Mutating a nanobody against a LexA DNA-binding domain

The surface covered by this nanobody was a mostly helical face of the LexA DNA-binding domain protein from Paenibacillus, where aromatic and other nonpolar side chains lay among charged ones. All structures here were predicted, and every verdict on binding was computed from their interfaces rather than measured.

Target sequence: MDNKTLTRRQYEVLEFIKAFISKYGYSPTVREISEHMGYSSASTAFSIVEALVKKGCVRKNRGPRTIHVV

Starting nanobody: QVQLQESGGGLVQAGGSLRLSCAASGNISDIFSTGWYRQAPGKERELVASIFSGGATMYADSVKGRFTISRDNAKNTVYLQMNSLKPEDTAVYYCAAFDFGPGIGGRRRRPSKSYWGQGTQVTVSS

Folding the sequences together gives this model.
């Protein structure tokens, strides 16, 4: 995996976030991510978003609907 | 309310093809995405493919290059073309549509909703 490459799950979540913001004008919650992706737990979506933050793909603040695509 | 009707499942030999259809009726203007999920016995349901309202698509790694999701807006139908089928593709396939809320512009956000079809069996024999 090259040094800027996302894992498949990370790529899929990032694409979901982009499409969601494009449609609605605000970010999805981790629960909405989990529902769409079919994850059994919101903690899975939370961990993937945290990884996207660490890789510089998104920024977020505390609280719901605070994800921004970089 | 949105109703989803799946069709196109069945029994097929490995290497064969099937096309699943998911016809949507009702108030579909607010749907964010429509996709296909599958569940094999003893396994968790997994996303197979999704098409967003803006046209972008997403695929599970296990089906990439073999399956194609598409949408016919005139018929309100989403298709899953499944080629090069393998026994591992055997599952019940569900169509699902997601509405995560209203747009911006001062409107009240409404609760998110997901709509699911009844499921259609796909069986791939070796």
């Amino acid at each position: 995996m090259d040094n800027k490459t996302l894992t498949r799950r990370q790529y899929e979540v990032l694409e979901f976030i982009k499409a969601f913001i494009s449609k609605y004008g605000y970010s999805p919650t981790v629960r909405e991510i989990s529902e769409h992706m079919g994850y059994s737990s919101a903690s899975t979506a939370f961990s993937i978003v945290e990884a996207l933050v660490k890789k510089g793909c998104v920024r977020k603040n505390r609280g719901p609907r605070t994800i921004h695509v970089v | 309310q949105v109703q989803l009707q799946e069709s196109g499942g069945g029994l097929v030999q490995a290497g064969g093809s099937l096309r699943l259809s998911c016809a949507a009726s009702g108030n579909i203007s607010d749907i964010f995405s429509t996709g296909w999920y599958r569940q094999a016995p003893g396994k968790e349901r997994e996303l197979v493919a999704s098409i967003f309202s803006g046209g972008a698509t997403m695929y599970a790694d296990s089906v990439k290059g073999r399956f194609t999701i598409s949408r016919d807006n005139a018929k309100n139908t989403v298709y899953l073309q499944m080629n090069s089928l393998k026994p591992e593709d055997t599952a019940v396939y569900y169509c699902a549509a997601f509405d995560f809320g209203p747009g911006i512009g001062g409107r009240r956000r409404r609760p998110s909703k997901s709509y699911w079809g009844q499921g259609t069996q796909v069986t791939v024999s070796s």

Residues were numbered sequentially along each chain, without an antibody numbering scheme. In the starting model, binder F32, F52 and F100, one from each CDR loop, together covered target F16, A19, F20, Y24 and H36. Binder S33 and S50 hydrogen-bonded to that histidine, and binder Y37 to its backbone. Each candidate was made from, and compared with, the best design so far, called the parent sequence.

The first candidate paired S50L in CDR2 with D99Q in CDR3 and was predicted to be harmful. Leucine replaced the serine's hydrogen bond to target H36 with packing, while position 99 still only grazed target Y24. Binder M58 also lost contact with target M37, and binder F98 with target E35. The larger side chain may have unsettled its neighbours, but neither mutation was tested alone.

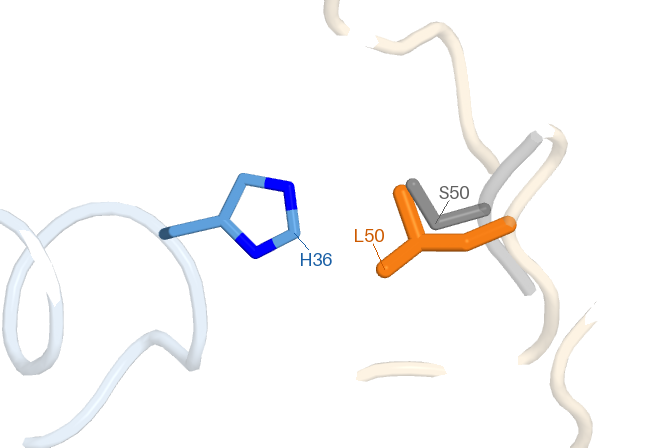
S50L beside target H36, with the old side chain gray, the new one orange and the target blue. These views use one predicted model apiece and draw its polar contacts as dashes; the text goes by what most predictions agree on, which may be fewer bonds.

M58L, in CDR2, was predicted to be helpful and entered the parent sequence. Leucine lay against target E12 and M37 just as methionine had, so the contacts did not explain the gain. Possibly the less flexible leucine filled the same space at a lower cost in ordering.

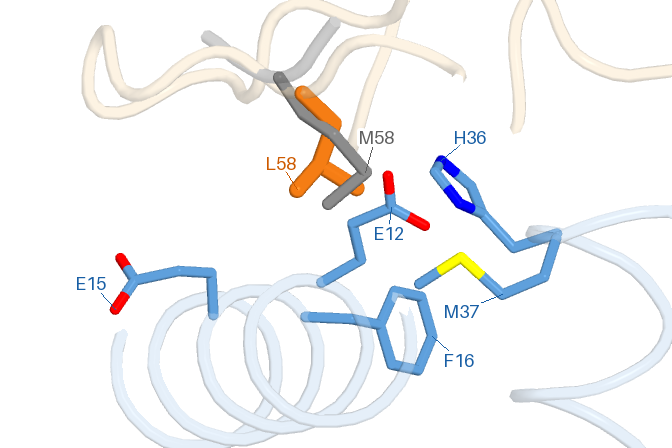
M58L among target E12, E15, F16, H36 and M37.

Combining S33T in CDR1 with P102M in CDR3 was predicted to be very harmful. The serine had hydrogen-bonded to target H36 and rested against it, whereas the proline had only brushed target Y24 and Y26. The candidate could not be placed reliably on the target, so its new contacts were unknown. Crowding of the histidine by threonine's extra methyl group was one possible cause.

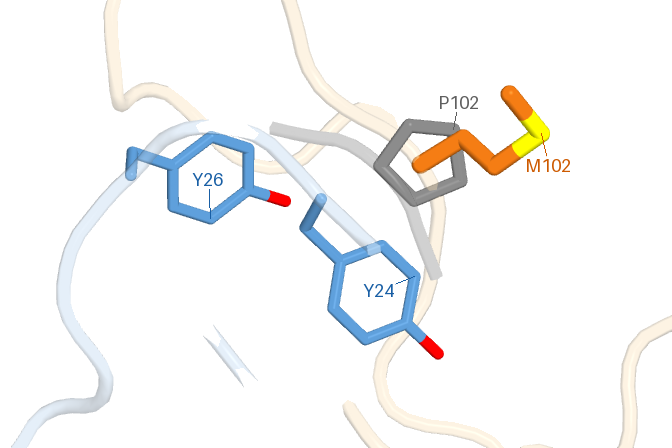
P102M near target Y24 and Y26.

On its own, P102I was predicted to be harmful. Isoleucine packed against target Y26, which proline had hardly reached, so added contact did not mean a better design. A branched side chain may have suited the shape of CDR3 poorly.

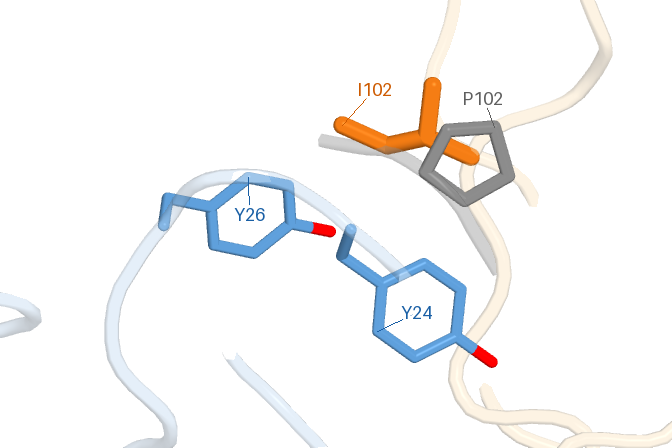
P102I near target Y24 and Y26.

D99E was predicted to be harmless but no improvement, and it was not kept. The longer acid remained at the fringe of target Y24. A backbone hydrogen bond appeared between that tyrosine and binder G105, without evident benefit.

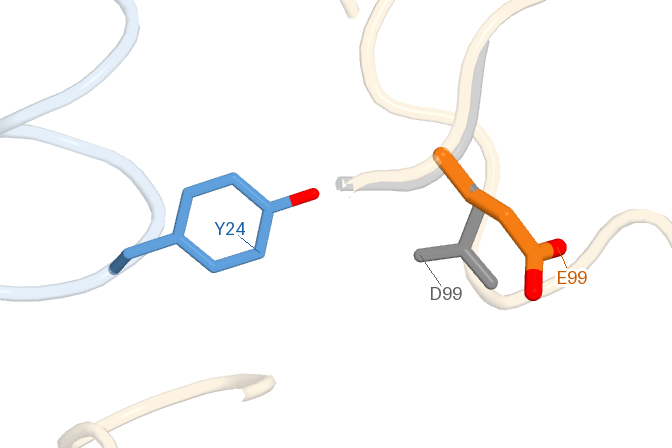
D99E beside target Y24.

The CDR1 mutation F32Y was predicted to be severely harmful. Phenylalanine had nestled among target F16, A19, F20, K23, Y24 and H36, and with tyrosine no dependable binding arrangement emerged. Since the two differ only by a hydroxyl, this largely nonpolar site probably lacked either room or a hydrogen-bond partner for it.

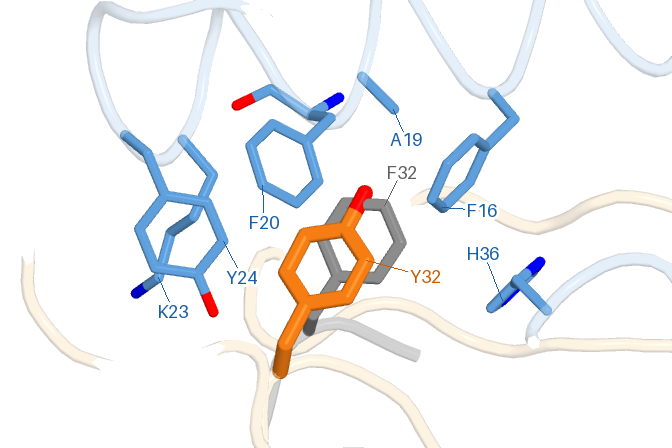
F32Y among target F16, A19, F20, K23, Y24 and H36.

A candidate carrying both D30E and F32Y was also predicted to be very harmful. Binder D30 had only skirted target K23 and Y24, and again the nanobody's position was uncertain. Lengthening this peripheral acid did not make up for the tyrosine.

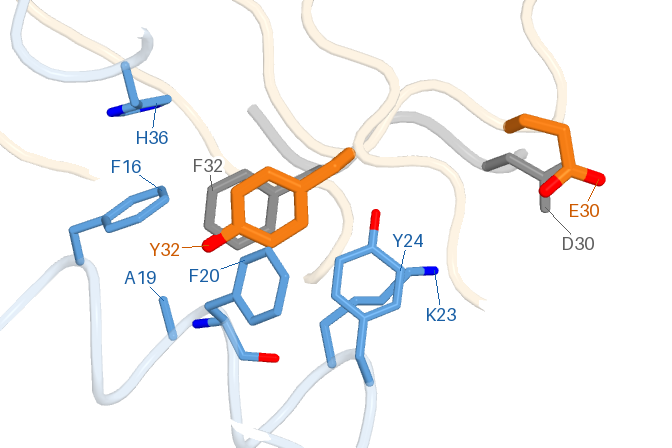
F32Y and D30E with target F16, A19, F20, K23, Y24 and H36.

I31P with F32L, both in CDR1, was predicted to be harmful. Position 31 stayed marginal to target K23. Leucine kept much of the phenylalanine's footprint but missed target A19 and H36, and binder L58 parted from target M37. A new salt bridge from binder D30 to target K23 did not compensate. Leucine may have underfilled the site, although proline could also have altered the loop.

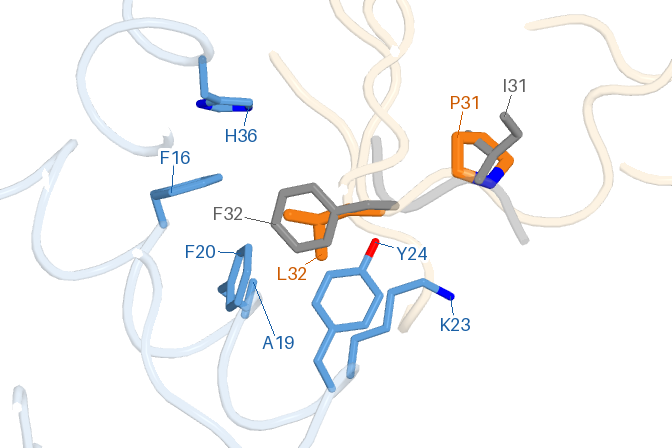
F32L and I31P with target F16, A19, F20, K23, Y24 and H36.

In CDR3, P102G and I104R together were predicted to be helpful, and both joined the parent sequence. Glycine, like proline, only brushed target Y24 and Y26, and neither residue at 104 held a consistent target contact. The contacts therefore left the gain unexplained. A freer backbone or a more polar exposed side chain might have contributed.

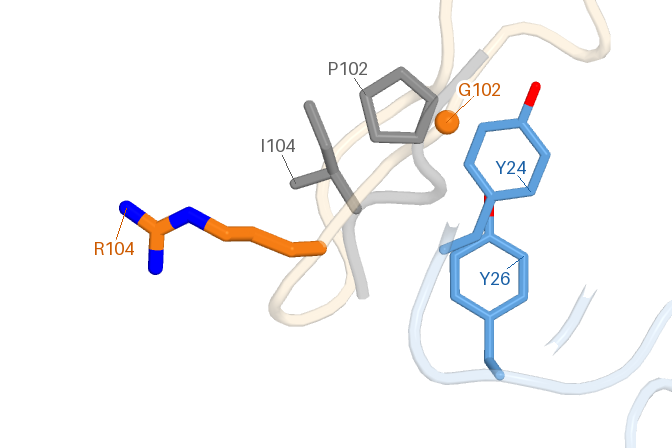
P102G and I104R with target Y24 and Y26.

Next came F52L in CDR2 with R108P in CDR3, a pair that was predicted to be helpful and was carried forward. Leucine retained target F16 and A19 but gave up H36, while proline settled against target Y26 and R65, where arginine had made no lasting contact. Binder F32 also left target H36 as binder S33 packed against it. In addition, binder S53 met target K23, and the backbone of binder Y59 hydrogen-bonded to target E12. The smaller leucine may have let CDR2 sit closer while proline extended the interface, but their shares could not be separated.

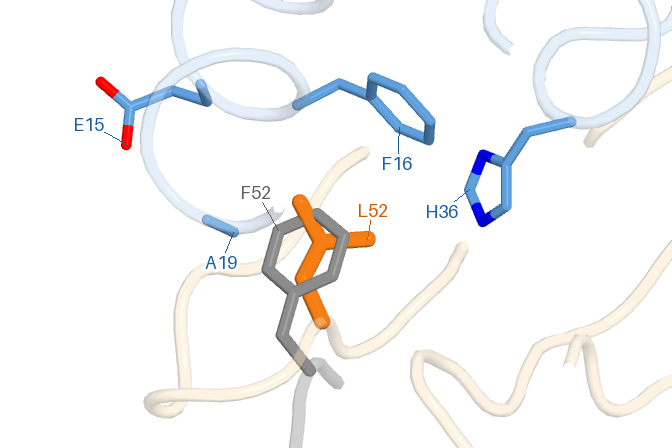
F52L among target E15, F16, A19 and H36.

D30G plus S33T was predicted to be strongly harmful. The aspartate had been at the edge of target K23 and Y24, the serine had been bonded closely to target H36, and the candidate gave no trustworthy complex. Both candidates containing S33T ended this way, which suggested a tight fit around the serine without isolating it.

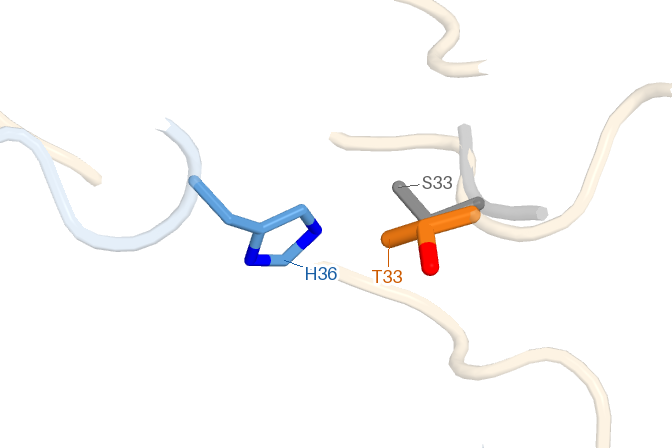
S33T beside target H36, with the candidate laid onto the earlier design's pose.

F98R, in CDR3, was predicted to be very harmful. Phenylalanine had leaned on target H36. In a shifted complex, arginine instead lay against target E12, hydrogen-bonded to its backbone and formed a salt bridge with target E15. Binder S33 and Y37 both lost their hydrogen bonds to target H36, and the new polar contacts were apparently a poor exchange for that grip.

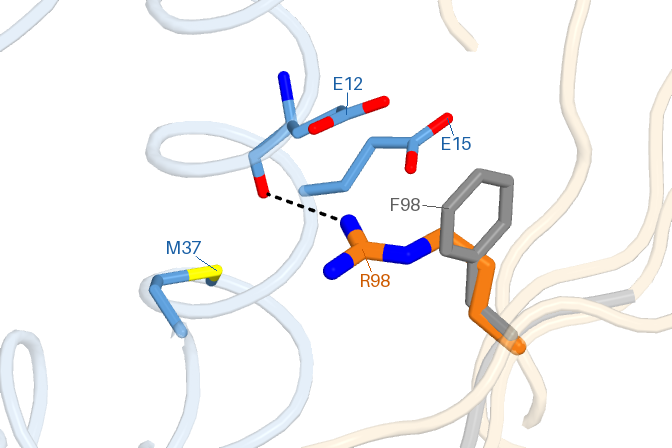
F98R with target E12, E15 and M37, with the old binder laid onto the new pose.

Restoring proline through G102P was predicted to be harmful. Glycine had lightly touched target Y24 and Y26, proline brushed only Y26, and binder L52 lost target F16. This single reversal supported glycine's own value, probably through backbone conformations that proline cannot adopt.

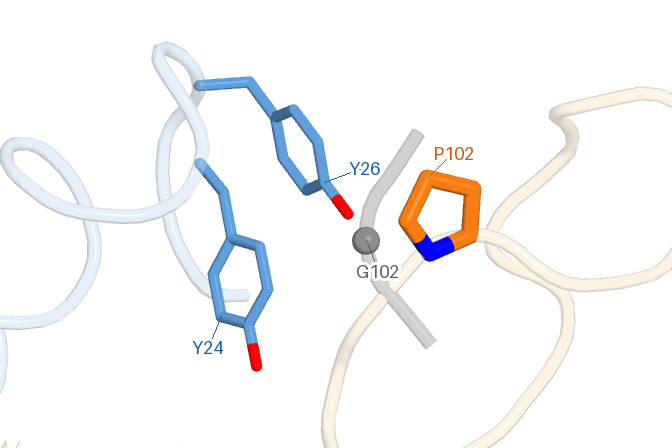
G102P near target Y24 and Y26.

Shortening a CDR2 side chain with L52V was predicted to be severely harmful. Leucine had covered target F16 and A19, whereas the valine candidate had no reliable placement. Valine branches nearer the backbone and may have been unable to reach that helix.

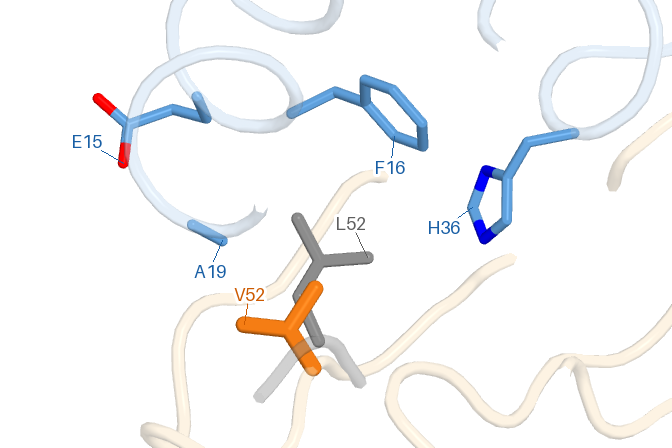
L52V with target E15, F16, A19 and H36, with the candidate laid onto the earlier design's pose.

S50L, this time with G106A in CDR3, was predicted to be highly harmful. Leucine pressed against target H36, which the serine by now scarcely touched. Alanine kept glycine's faint contact with target Y26 but not with R65. Binder L52 lost target F16, and binder K64 lost target R8. As with the earlier S50L candidate, added bulk by the histidine coincided with losses elsewhere, suggesting that it acted as a wedge.

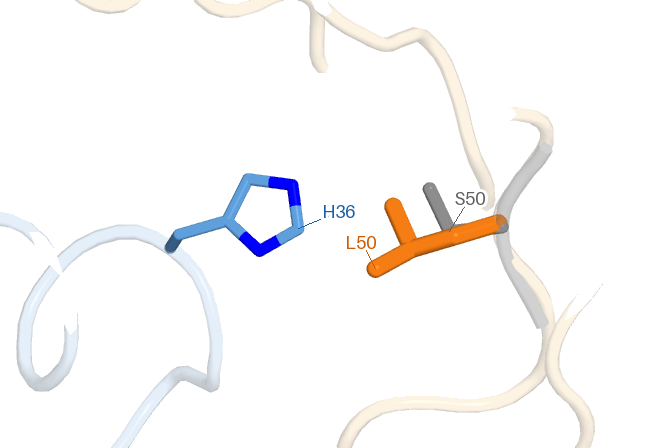
S50L beside target H36.

Together, L58F in CDR2 and R107K in CDR3 were predicted to be very harmful. Phenylalanine contacted target E15, F16 and H36 in place of E12 and M37, while lysine grazed target Y26 without arginine's light touch on target R65. Binder S33 lost its hold on target H36, and binder L52 on target F16. The ring seemed to intrude on surface that those residues had been using.

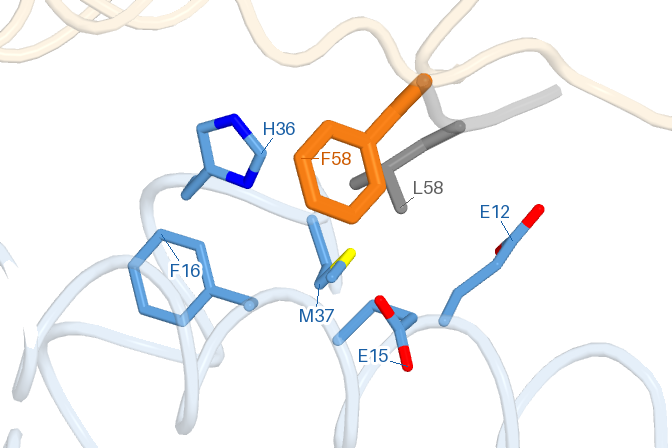
L58F among target E12, E15, F16, H36 and M37.

The CDR2 pair L52R and Y59H was predicted to be strongly harmful. In the parent sequence, leucine had rested on target F16 and A19, and the tyrosine's backbone had bonded to target E12. The new model was too uncertain to show what replaced them. Placing a charge on a nonpolar patch was a plausible cause, though Y59H could not be cleared.

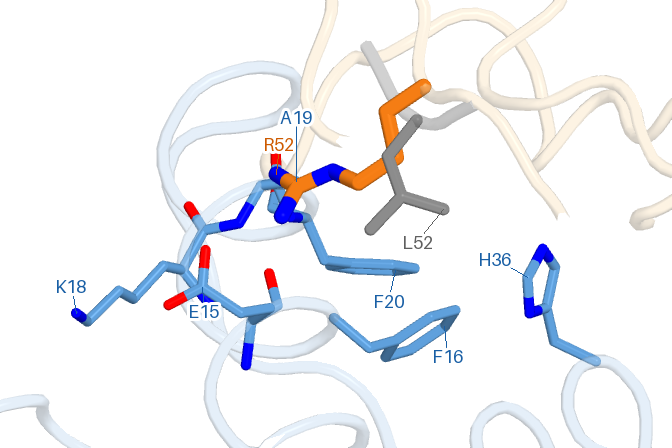
L52R with target E15, F16, K18, A19, F20 and H36, with the candidate laid onto the earlier design's pose.

F32L combined with G102I was predicted to be very harmful. Leucine touched the same target residues as phenylalanine, and isoleucine packed against target Y24, which glycine had only brushed. The backbones of binder S29 and D30 gained hydrogen bonds to target K23 and Y24 respectively, and binder A56 met target E15, while binder S53 left target K23. These contacts did not account for so large a drop, but losing both the aromatic ring and glycine's flexibility might have.

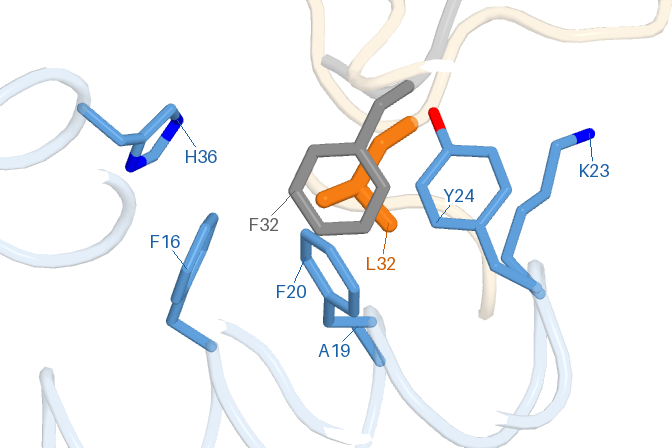
F32L among target F16, A19, F20, K23, Y24 and H36.

The best design carried F52L, M58L, P102G, I104R and R108P. It was predicted to be far better than the starting nanobody, and its interface was modelled with confidence.

Final nanobody: QVQLQESGGGLVQAGGSLRLSCAASGNISDIFSTGWYRQAPGKERELVASILSGGATLYADSVKGRFTISRDNAKNTVYLQMNSLKPEDTAVYYCAAFDFGGGRGGRPRRPSKSYWGQGTQVTVSS

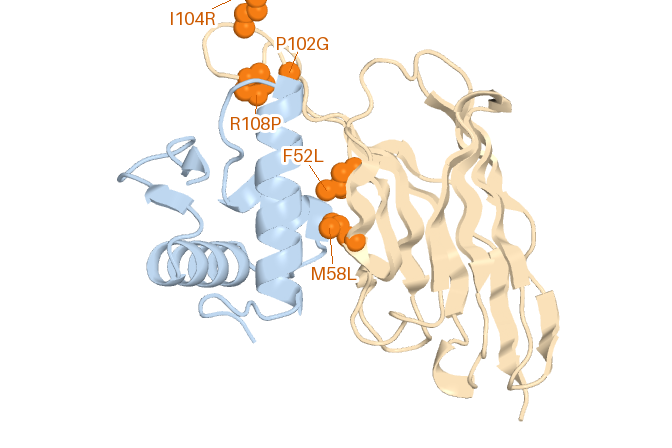
The whole final complex, with the target pale blue, the binder pale orange and side chains that differ from the start as orange spheres.

Overall, the predictions favored a binder with phenylalanines at 32 and 100 covering target F16, F20 and Y24, and with target H36 held by a small serine at 33, a hydrogen-bonding tyrosine at 37 and a phenylalanine at 98. Medium-sized nonpolar side chains suited CDR2, with leucine at 52 on target F16 and A19 and leucine at 58 on target E12 and M37. In CDR3 they favored glycine at 102, along with arginine at 104 and a proline at 108 facing target Y26 and R65, though the latter two were tested only in pairs.

The predictions went against tyrosine at binder position 32, valine at 52, arginine at 98, and proline or isoleucine at 102. Paired mutations also cast doubt on leucine at 32, threonine at 33, arginine at 52 and extra bulk at 50 or 58. New salt bridges or added packing did not pay when the fit around target F16 and H36 was worsened.